# Minibinder edits against a Prolixibacter transposase domain protein

The target is a transposase IS200-like domain-containing protein from Prolixibacter.

Target sequence: MGQSLAKLYIHLTFGTKNRAPSIIPALKPKLEVFIDGILEKLESPSIHTHVDPDHMHILFSLSKDQALATVVKAIKEQSTQWMKEQGIDAFAWQTGYAAFTVSSSNVDYLKKYILNQQEHHQKISFREEVEEFIKQYQILEYDGEYFWN

Starting minibinder: GSSSARSIAVPYNKKTRSLRIPIRVGHNLVVYNLAEKDFYDREETRQVLRNFGLTEEEIERVIAEAERKIA

Backbone model:
């Protein structure tokens, strides 16, 4: 069902605590596969998962039977445990996250945006990227102190 | 009981003909972008807002505000 209103496309992003670059390149593809598995079990399959050393972007289809917060909690808790098992003993995500619904007509654009993160966005930080989204979406209630804590 | 959507403004963008529903949950930033053409199914919109953690009272306030912006 191509235009099902029962599923939403979500662009989810958050960074490591204090934006530590703790996700070393060797773990990137393994962590991406691990996160995809979490999402599959929650009936909220990923369209694309991209991990950088200090943050990630996920475009996924949220099941109508799942609360967004439940999905994000599962990703953060299980991936934190997994990262520690890989030897990154102090691994932690930031407390908050940013999530934006994506219309079906914008899924391809956003997938391309996420795919290009590695090659082209070395010049802006993750915080700068999030603050550009805040401007683009005209979000008036943003509080950086609470979001980045 | 969640108060995650206590003071939700519902801006309407005439160029994109869409509503932007910023939901603030403590340290989180959640934005529901809803095309006007998709708002015809109010029950589907309510279900999405439930999945974002709004109470039924908060949901009805958001629906009413969205209707005013489109009208």
């Amino acid at each position: 069902m191509g235009q099902s209103l029962a599923k939403l496309y979500i662009h989810l992003t958050f960074g490591t605590k204090n934006r530590a670059p703790s996700i070393i390149p060797a773990l990137k593809p393994k962590l991406e596969v691990f996160i995809d598995g979490i999402l599959e079990k929650l009936e909220s399959p990923s369209i694309h998962t991209h991990v950088d050393p200090d943050h990630m972007h996920i475009l996924f289809s949220l099941s109508k039977d799942q609360a967004l917060a439940t999905v994000v909690k599962a990703i953060k808790e299980q991936s934190t445990q997994w990262m520690k098992e890989q030897g990154i003993d102090a691994f932690a995500w930031q407390t908050g996250y940013a999530a934006f619904t994506v219309s079906s007509s914008n899924v391809d654009y956003l997938k391309k945006y996420i795919l290009n993160q590695q090659e082209h966005h070395q010049k802006i930080s993750f915080r700068e990227e999030v603050e550009e989204f805040i401007k683009q979406y005209q979000i008036l209630e943003y509080d950086g102190e609470y979001f980045w804590n | 009981g969640s108060s995650s959507a206590r003071s939700i403004a519902v801006p309407y963008n005439k160029k994109t003909r869409s509503l932007r529903i910023p939901i603030r949950v403590g340290h989180n930033l959640v934005v529901y972008n809803l095309a006007e053409k998709d708002f015809y199914d109010r029950e589907e919109t309510r279900q999405v807002l439930r999945n974002f953690g709004l109470t039924e009272e908060e949901i009805e306030r958001v629906i009413a505000e969205a209707e005013r912006k489109i009208a």

All structures and binding changes here come from a computer model's assessment of predicted interfaces, and none is measured.

## F52A

The F52A mutant is predicted to bind far worse than the starting design, which remains the incumbent. Phe52, in the binder's first helix, rests against the target's Leu8, Ile10, Leu68 and Thr101. With alanine there, the model cannot place the binder reliably. A methyl group probably leaves this largely nonpolar patch unfilled.

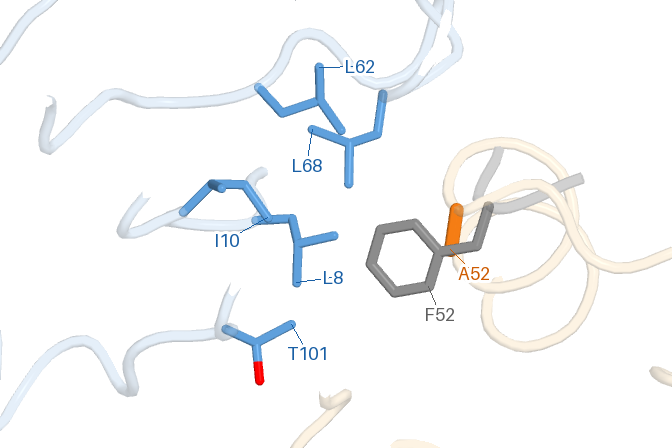
F52A beside target Leu8, Ile10, Leu62, Leu68 and Thr101, with the old side chain gray, the new one orange and target residues blue. These views use one predicted model apiece and draw its polar contacts as dashes; the text follows the consensus of the predictions, so the two can differ.

## R24Y

Predicted binding falls sharply with R24Y. Arg24, on the binder's second strand, lies against the target's Glu141 and hydrogen-bonds to its backbone. The mutant has no dependable pose to inspect, but a neutral, rigid ring may suit this acidic stretch less well than a flexible, positive side chain.

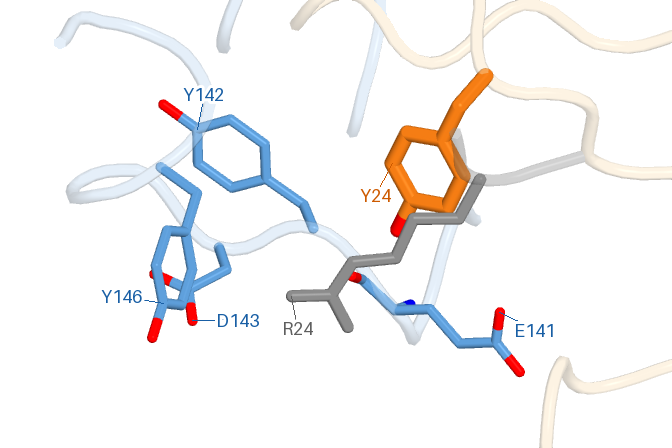
R24Y laid onto the earlier pose, near target Glu141, Tyr142, Asp143 and Tyr146.

## R24W

R24W is also predicted to bind far worse, with no convincing placement on the target. Tryptophan can donate a hydrogen bond, yet like tyrosine it lacks arginine's charge and flexibility. Either loss could matter beside the target's Glu141, as could the bulk of the ring.

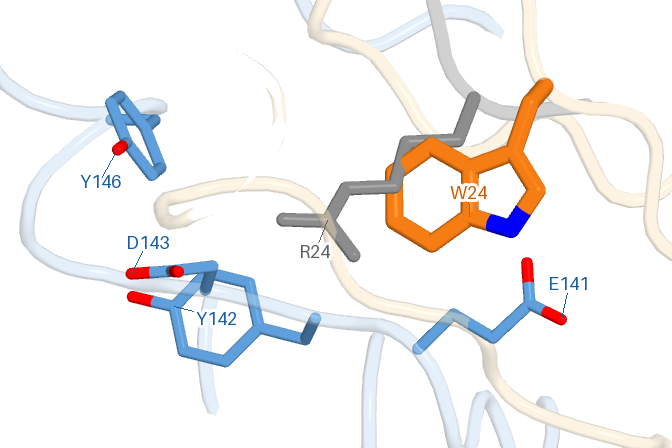
R24W laid onto the earlier pose, near target Glu141, Tyr142, Asp143 and Tyr146.

## H27F

With H27F, the model expects much worse binding. His27, in the loop before the binder's third strand, touches the target's Thr95 and Tyr146 and hydrogen-bonds to the Tyr146 backbone. Phenylalanine keeps a ring but has no polar atoms in its side chain. No reliable complex emerges, which suggests that this loop position needs some polarity.

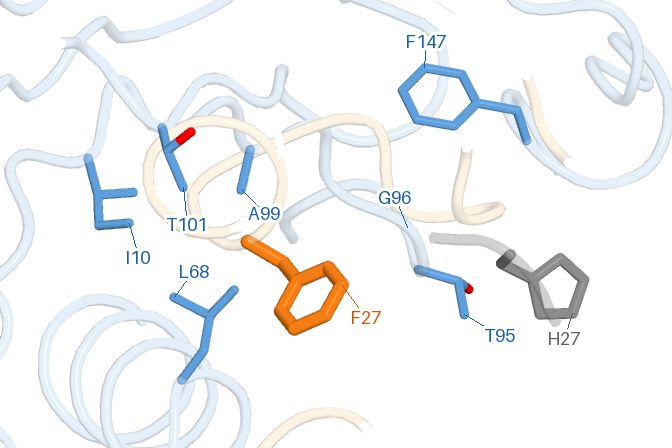
H27F laid onto the earlier pose, with target Ile10, Leu68, Thr95, Gly96, Ala99, Thr101 and Phe147.

## H27N

The H27N mutant is predicted to bind about as well as the incumbent, and the edit is not kept. Asn27 still touches the target's Thr95 and Tyr146. The hydrogen bond to the Tyr146 backbone disappears, while a main-chain bond to the target's Tyr97 appears. Neither the ring nor that particular Tyr146 bond seems essential, so a compact polar side chain may be enough.

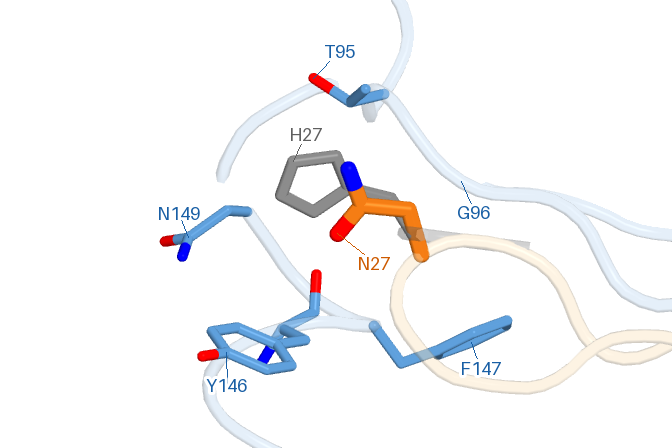
H27N beside target Thr95, Gly96, Tyr146, Phe147 and Asn149.

## N51Q

N51Q is predicted to bind far better and becomes the incumbent. In the binder's first helix, Asn51 hydrogen-bonds to the backbone of the target's Lys64, touches Gln66 and makes a main-chain bond with Leu68. Gln51 keeps the Leu68 bond, lies against Leu62 and Lys64, and hydrogen-bonds to the backbones of Ser63 and Gln66.

The extra methylene probably lets the amide reach further into this target loop, whose backbone offers polar partners. Nearby, the binder's Gln47 takes up a hydrogen bond to the Lys64 backbone, and its Glu44 gains a salt bridge with Lys64. These secondary changes may contribute to the predicted gain.

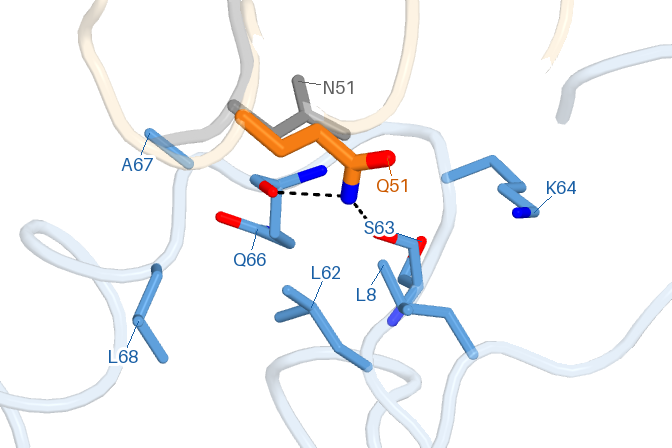
N51Q beside target Leu8, Leu62, Ser63, Lys64, Gln66, Ala67 and Leu68.

## V30Y

Against the new incumbent, V30Y is predicted to bind far worse. Val30 sits in the binder's third strand, which pairs with a target strand, and its side chain contacts the target's Leu68. The model finds no trustworthy arrangement for the mutant. Tyrosine may simply be too large for the space beside the paired strands.

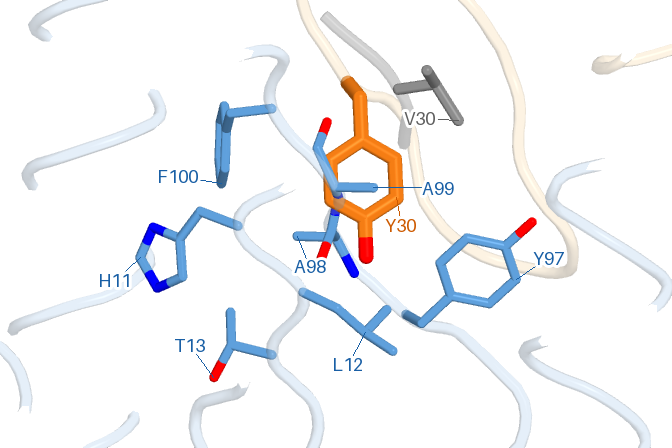
V30Y laid onto the earlier pose, near target His11, Leu12, Thr13 and Tyr97 through Phe100.

## V31D

A steep drop in predicted binding follows V31D. The binder's Val31 makes main-chain hydrogen bonds with the target's Ala99 and Thr101, while its side chain nestles against Phe100, Tyr137 and Ile139. The mutant's pose is unresolved. Aspartate would put a charge among nonpolar groups, and its low preference for strands could also disturb the pairing.

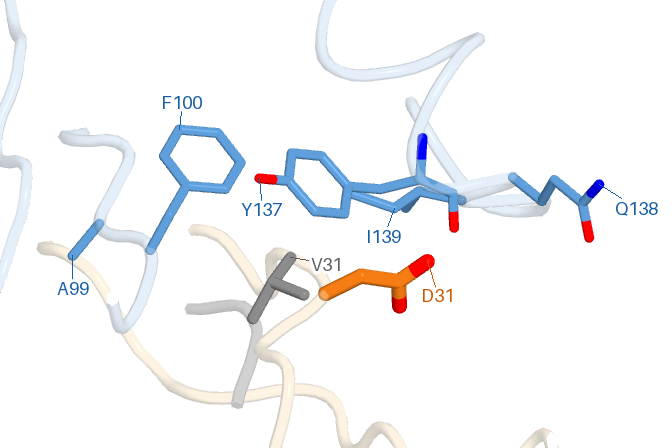
V31D laid onto the earlier pose, near target Ala99, Phe100, Tyr137, Gln138 and Ile139.

## L29K

L29K likewise leaves the design predicted to bind much worse. The binder's Leu29 pairs through its backbone with the target's Tyr97 and Ala99, and its side chain meets Ala98, Ile134 and Ile139. No credible docking remains with lysine. Its charged tip is probably costly to bury in this hydrophobic site.

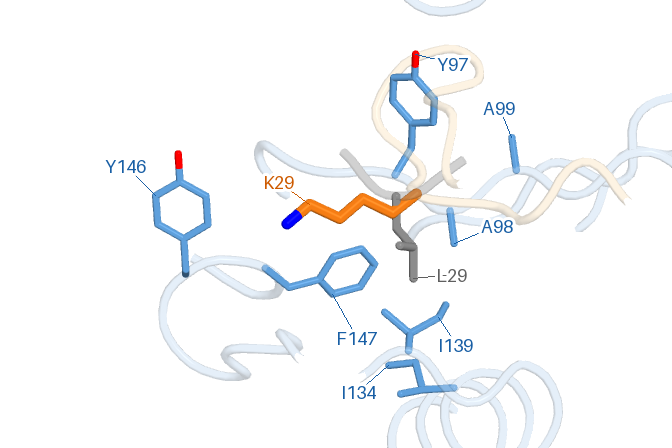
L29K laid onto the earlier pose, near target Tyr97, Ala98, Ala99, Ile134, Ile139, Tyr146 and Phe147.

## Y32R

The model expects Y32R to bind far worse than the incumbent. Tyr32, further along the binder's third strand, leans on the target's Thr101, and the mutant cannot be positioned with confidence. That modest contact hardly explains so large a loss. The ring may also support the binder's own fold in a way that arginine cannot.

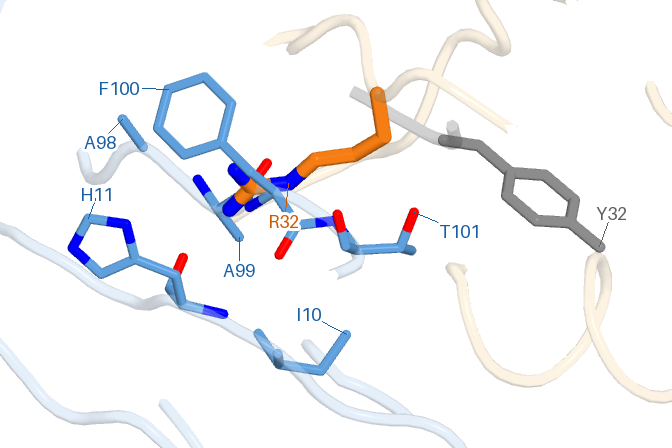
Y32R laid onto the earlier pose, near target Ile10, His11 and Ala98 through Thr101.

## R24Y on the N51Q background

Made in the current incumbent, R24Y is again predicted to bind far worse, and again gives no reliable pose. Here the binder's Arg24 only grazes the target's Glu141 and Tyr146, so the loss of its earlier hydrogen bond cannot be the whole explanation. Longer-range charge attraction or poor accommodation of a ring would fit all the aromatic mutants at this position.

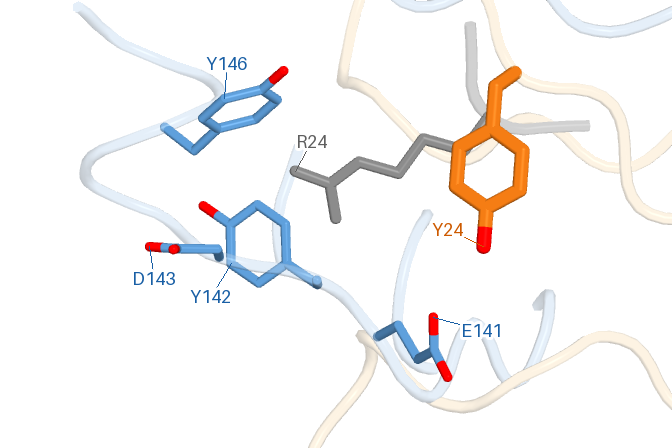
R24Y laid onto the earlier design's pose, near target Glu141, Tyr142, Asp143 and Tyr146.

## P22I

The P22I mutant is predicted to bind better and takes over as the incumbent, with N51Q retained. Pro22, in the binder's second strand, has no consistent contact with the target, whereas Ile22 reaches the target's Ile139. The binder's Leu29 also gains contact with the target's Phe147. Isoleucine plausibly extends the hydrophobic cluster, and it suits a strand better than proline does.

Some contacts are given up. The binder's Arg20 loses a hydrogen bond to the target's Gln136 backbone, its His27 stops packing against Tyr146, and its Glu44 loses the salt bridge with Lys64. That salt bridge therefore appears dispensable.

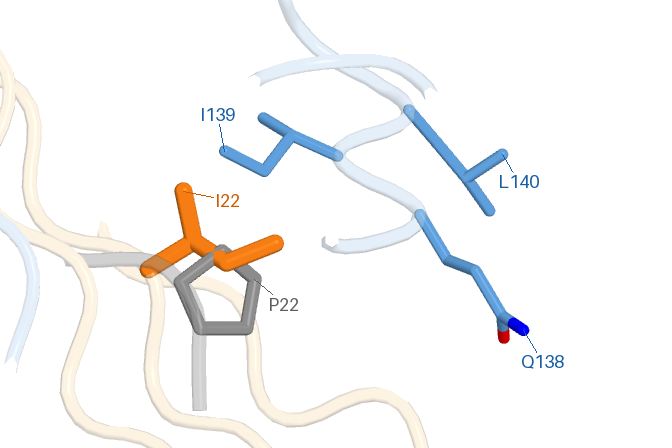
P22I beside target Gln138, Ile139 and Leu140.

## F52Y

F52Y is predicted to bind far worse than this incumbent. Like Phe52, the binder's Tyr52 contacts the target's Ile10 and Leu68, but it hydrogen-bonds to Thr101 in place of packing against it. The binder's Gln51 also regains contact with the target's Leu62. The contacts alone do not explain the size of the loss, though burying a hydroxyl in this nonpolar patch may cost more than the new bond returns.

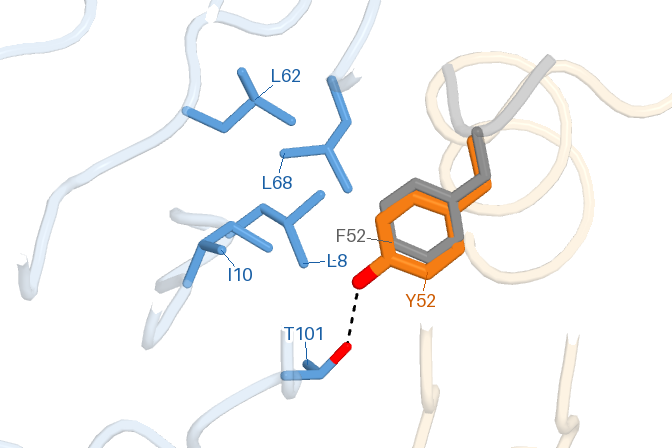
F52Y beside target Leu8, Ile10, Leu62, Leu68 and Thr101.

## F52W

Binding is also predicted to be much worse with F52W. The binder's Trp52 keeps contact with the target's Leu68 and Thr101 but loses Ile10. Elsewhere, the binder's Leu29 loses the target's Phe147 while its His27 regains Tyr146, hinting that the larger ring shifts the interface. Taken with the alanine and tyrosine mutants, this points to a site closely matched to phenylalanine in size and polarity.

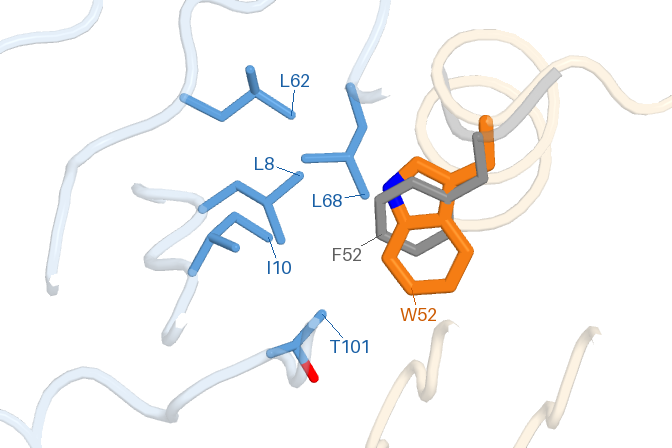
F52W beside target Leu8, Ile10, Leu62, Leu68 and Thr101.

## V31I

V31I leaves predicted binding essentially unchanged, so the incumbent keeps valine. The binder's Ile31 preserves the main-chain bonds to the target's Ala99 and Thr101 and the contacts with Phe100 and Ile139. Unlike aspartate, it is hydrophobic and favors strands, which probably explains why it is tolerated. Its extra carbon finds no new partner.

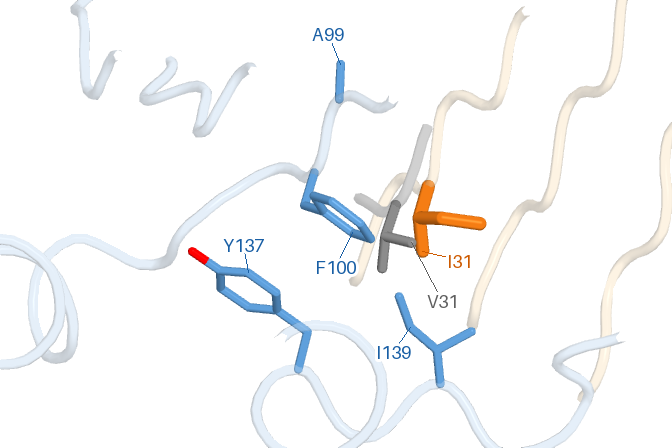
V31I beside target Ala99, Phe100, Tyr137 and Ile139.

## Y32T

The Y32T mutant is predicted to bind worse. The binder's Thr32 still touches the target's Thr101 and adds a hydrogen bond to it, and the salt bridge between binder Glu44 and target Lys64 returns. However, the binder's Asn33 loses its hydrogen bond to the Thr101 backbone. The new polar contacts apparently do not make up for that bond and the missing ring.

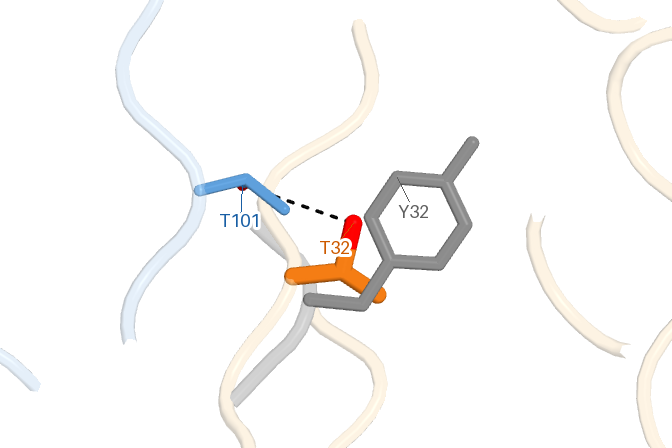
Y32T beside target Thr101.

## Y32D

Y32D is expected to bind worse too, and the incumbent stands. The binder's Asp32 keeps contact with the target's Thr101 and gains a hydrogen bond to it, with no loss seen elsewhere. The contacts do not account for the decline. Since arginine, threonine and aspartate all fall short, the common cause may be removal of the aromatic ring.

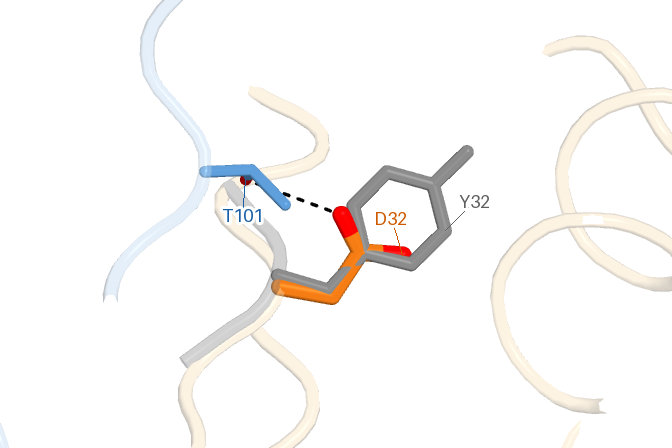
Y32D beside target Thr101.

## The resulting design

The best design is N51Q+P22I. It has a confidently modelled interface and is predicted to bind far better than the starting minibinder.

Final sequence: GSSSARSIAVPYNKKTRSLRIIIRVGHNLVVYNLAEKDFYDREETRQVLRQFGLTEEEIERVIAEAERKIA

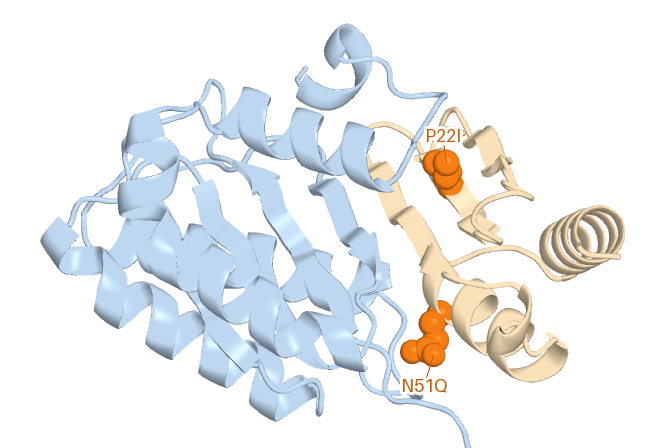
The whole final complex, with the target pale blue, the binder pale orange and the side chains changed by N51Q+P22I as orange spheres.

## What this target wants from a binder

The predictions favor a binder strand paired with the target's Tyr97 to Thr101 segment, with hydrophobic side chains alongside. Binder Leu29 meets the target's Ala98, Ile134, Ile139 and Phe147, while valine or isoleucine at binder position 31 covers Phe100 and Ile139. Isoleucine at binder position 22 extends this cluster. Binder position 30 fares better with valine than with tyrosine, and position 32 does best with tyrosine among the residues tried.

On the binder's helix, the model favors phenylalanine at position 52, against the target's Ile10, Leu68 and Thr101, and glutamine at position 51, reaching the backbone of the Ser63 to Gln66 loop. At the edge of the interface, it accepts histidine or asparagine at binder position 27 and prefers arginine to the aromatics tried at position 24.

The predictions argue against charges at binder positions 29 and 31, bulky rings at 24 and 30, and phenylalanine at 27. They also disfavor shrinking, enlarging or adding a hydroxyl to Phe52. An added hydrogen bond is not enough on its own: every edit that gains one to the target's Thr101 is predicted to bind worse.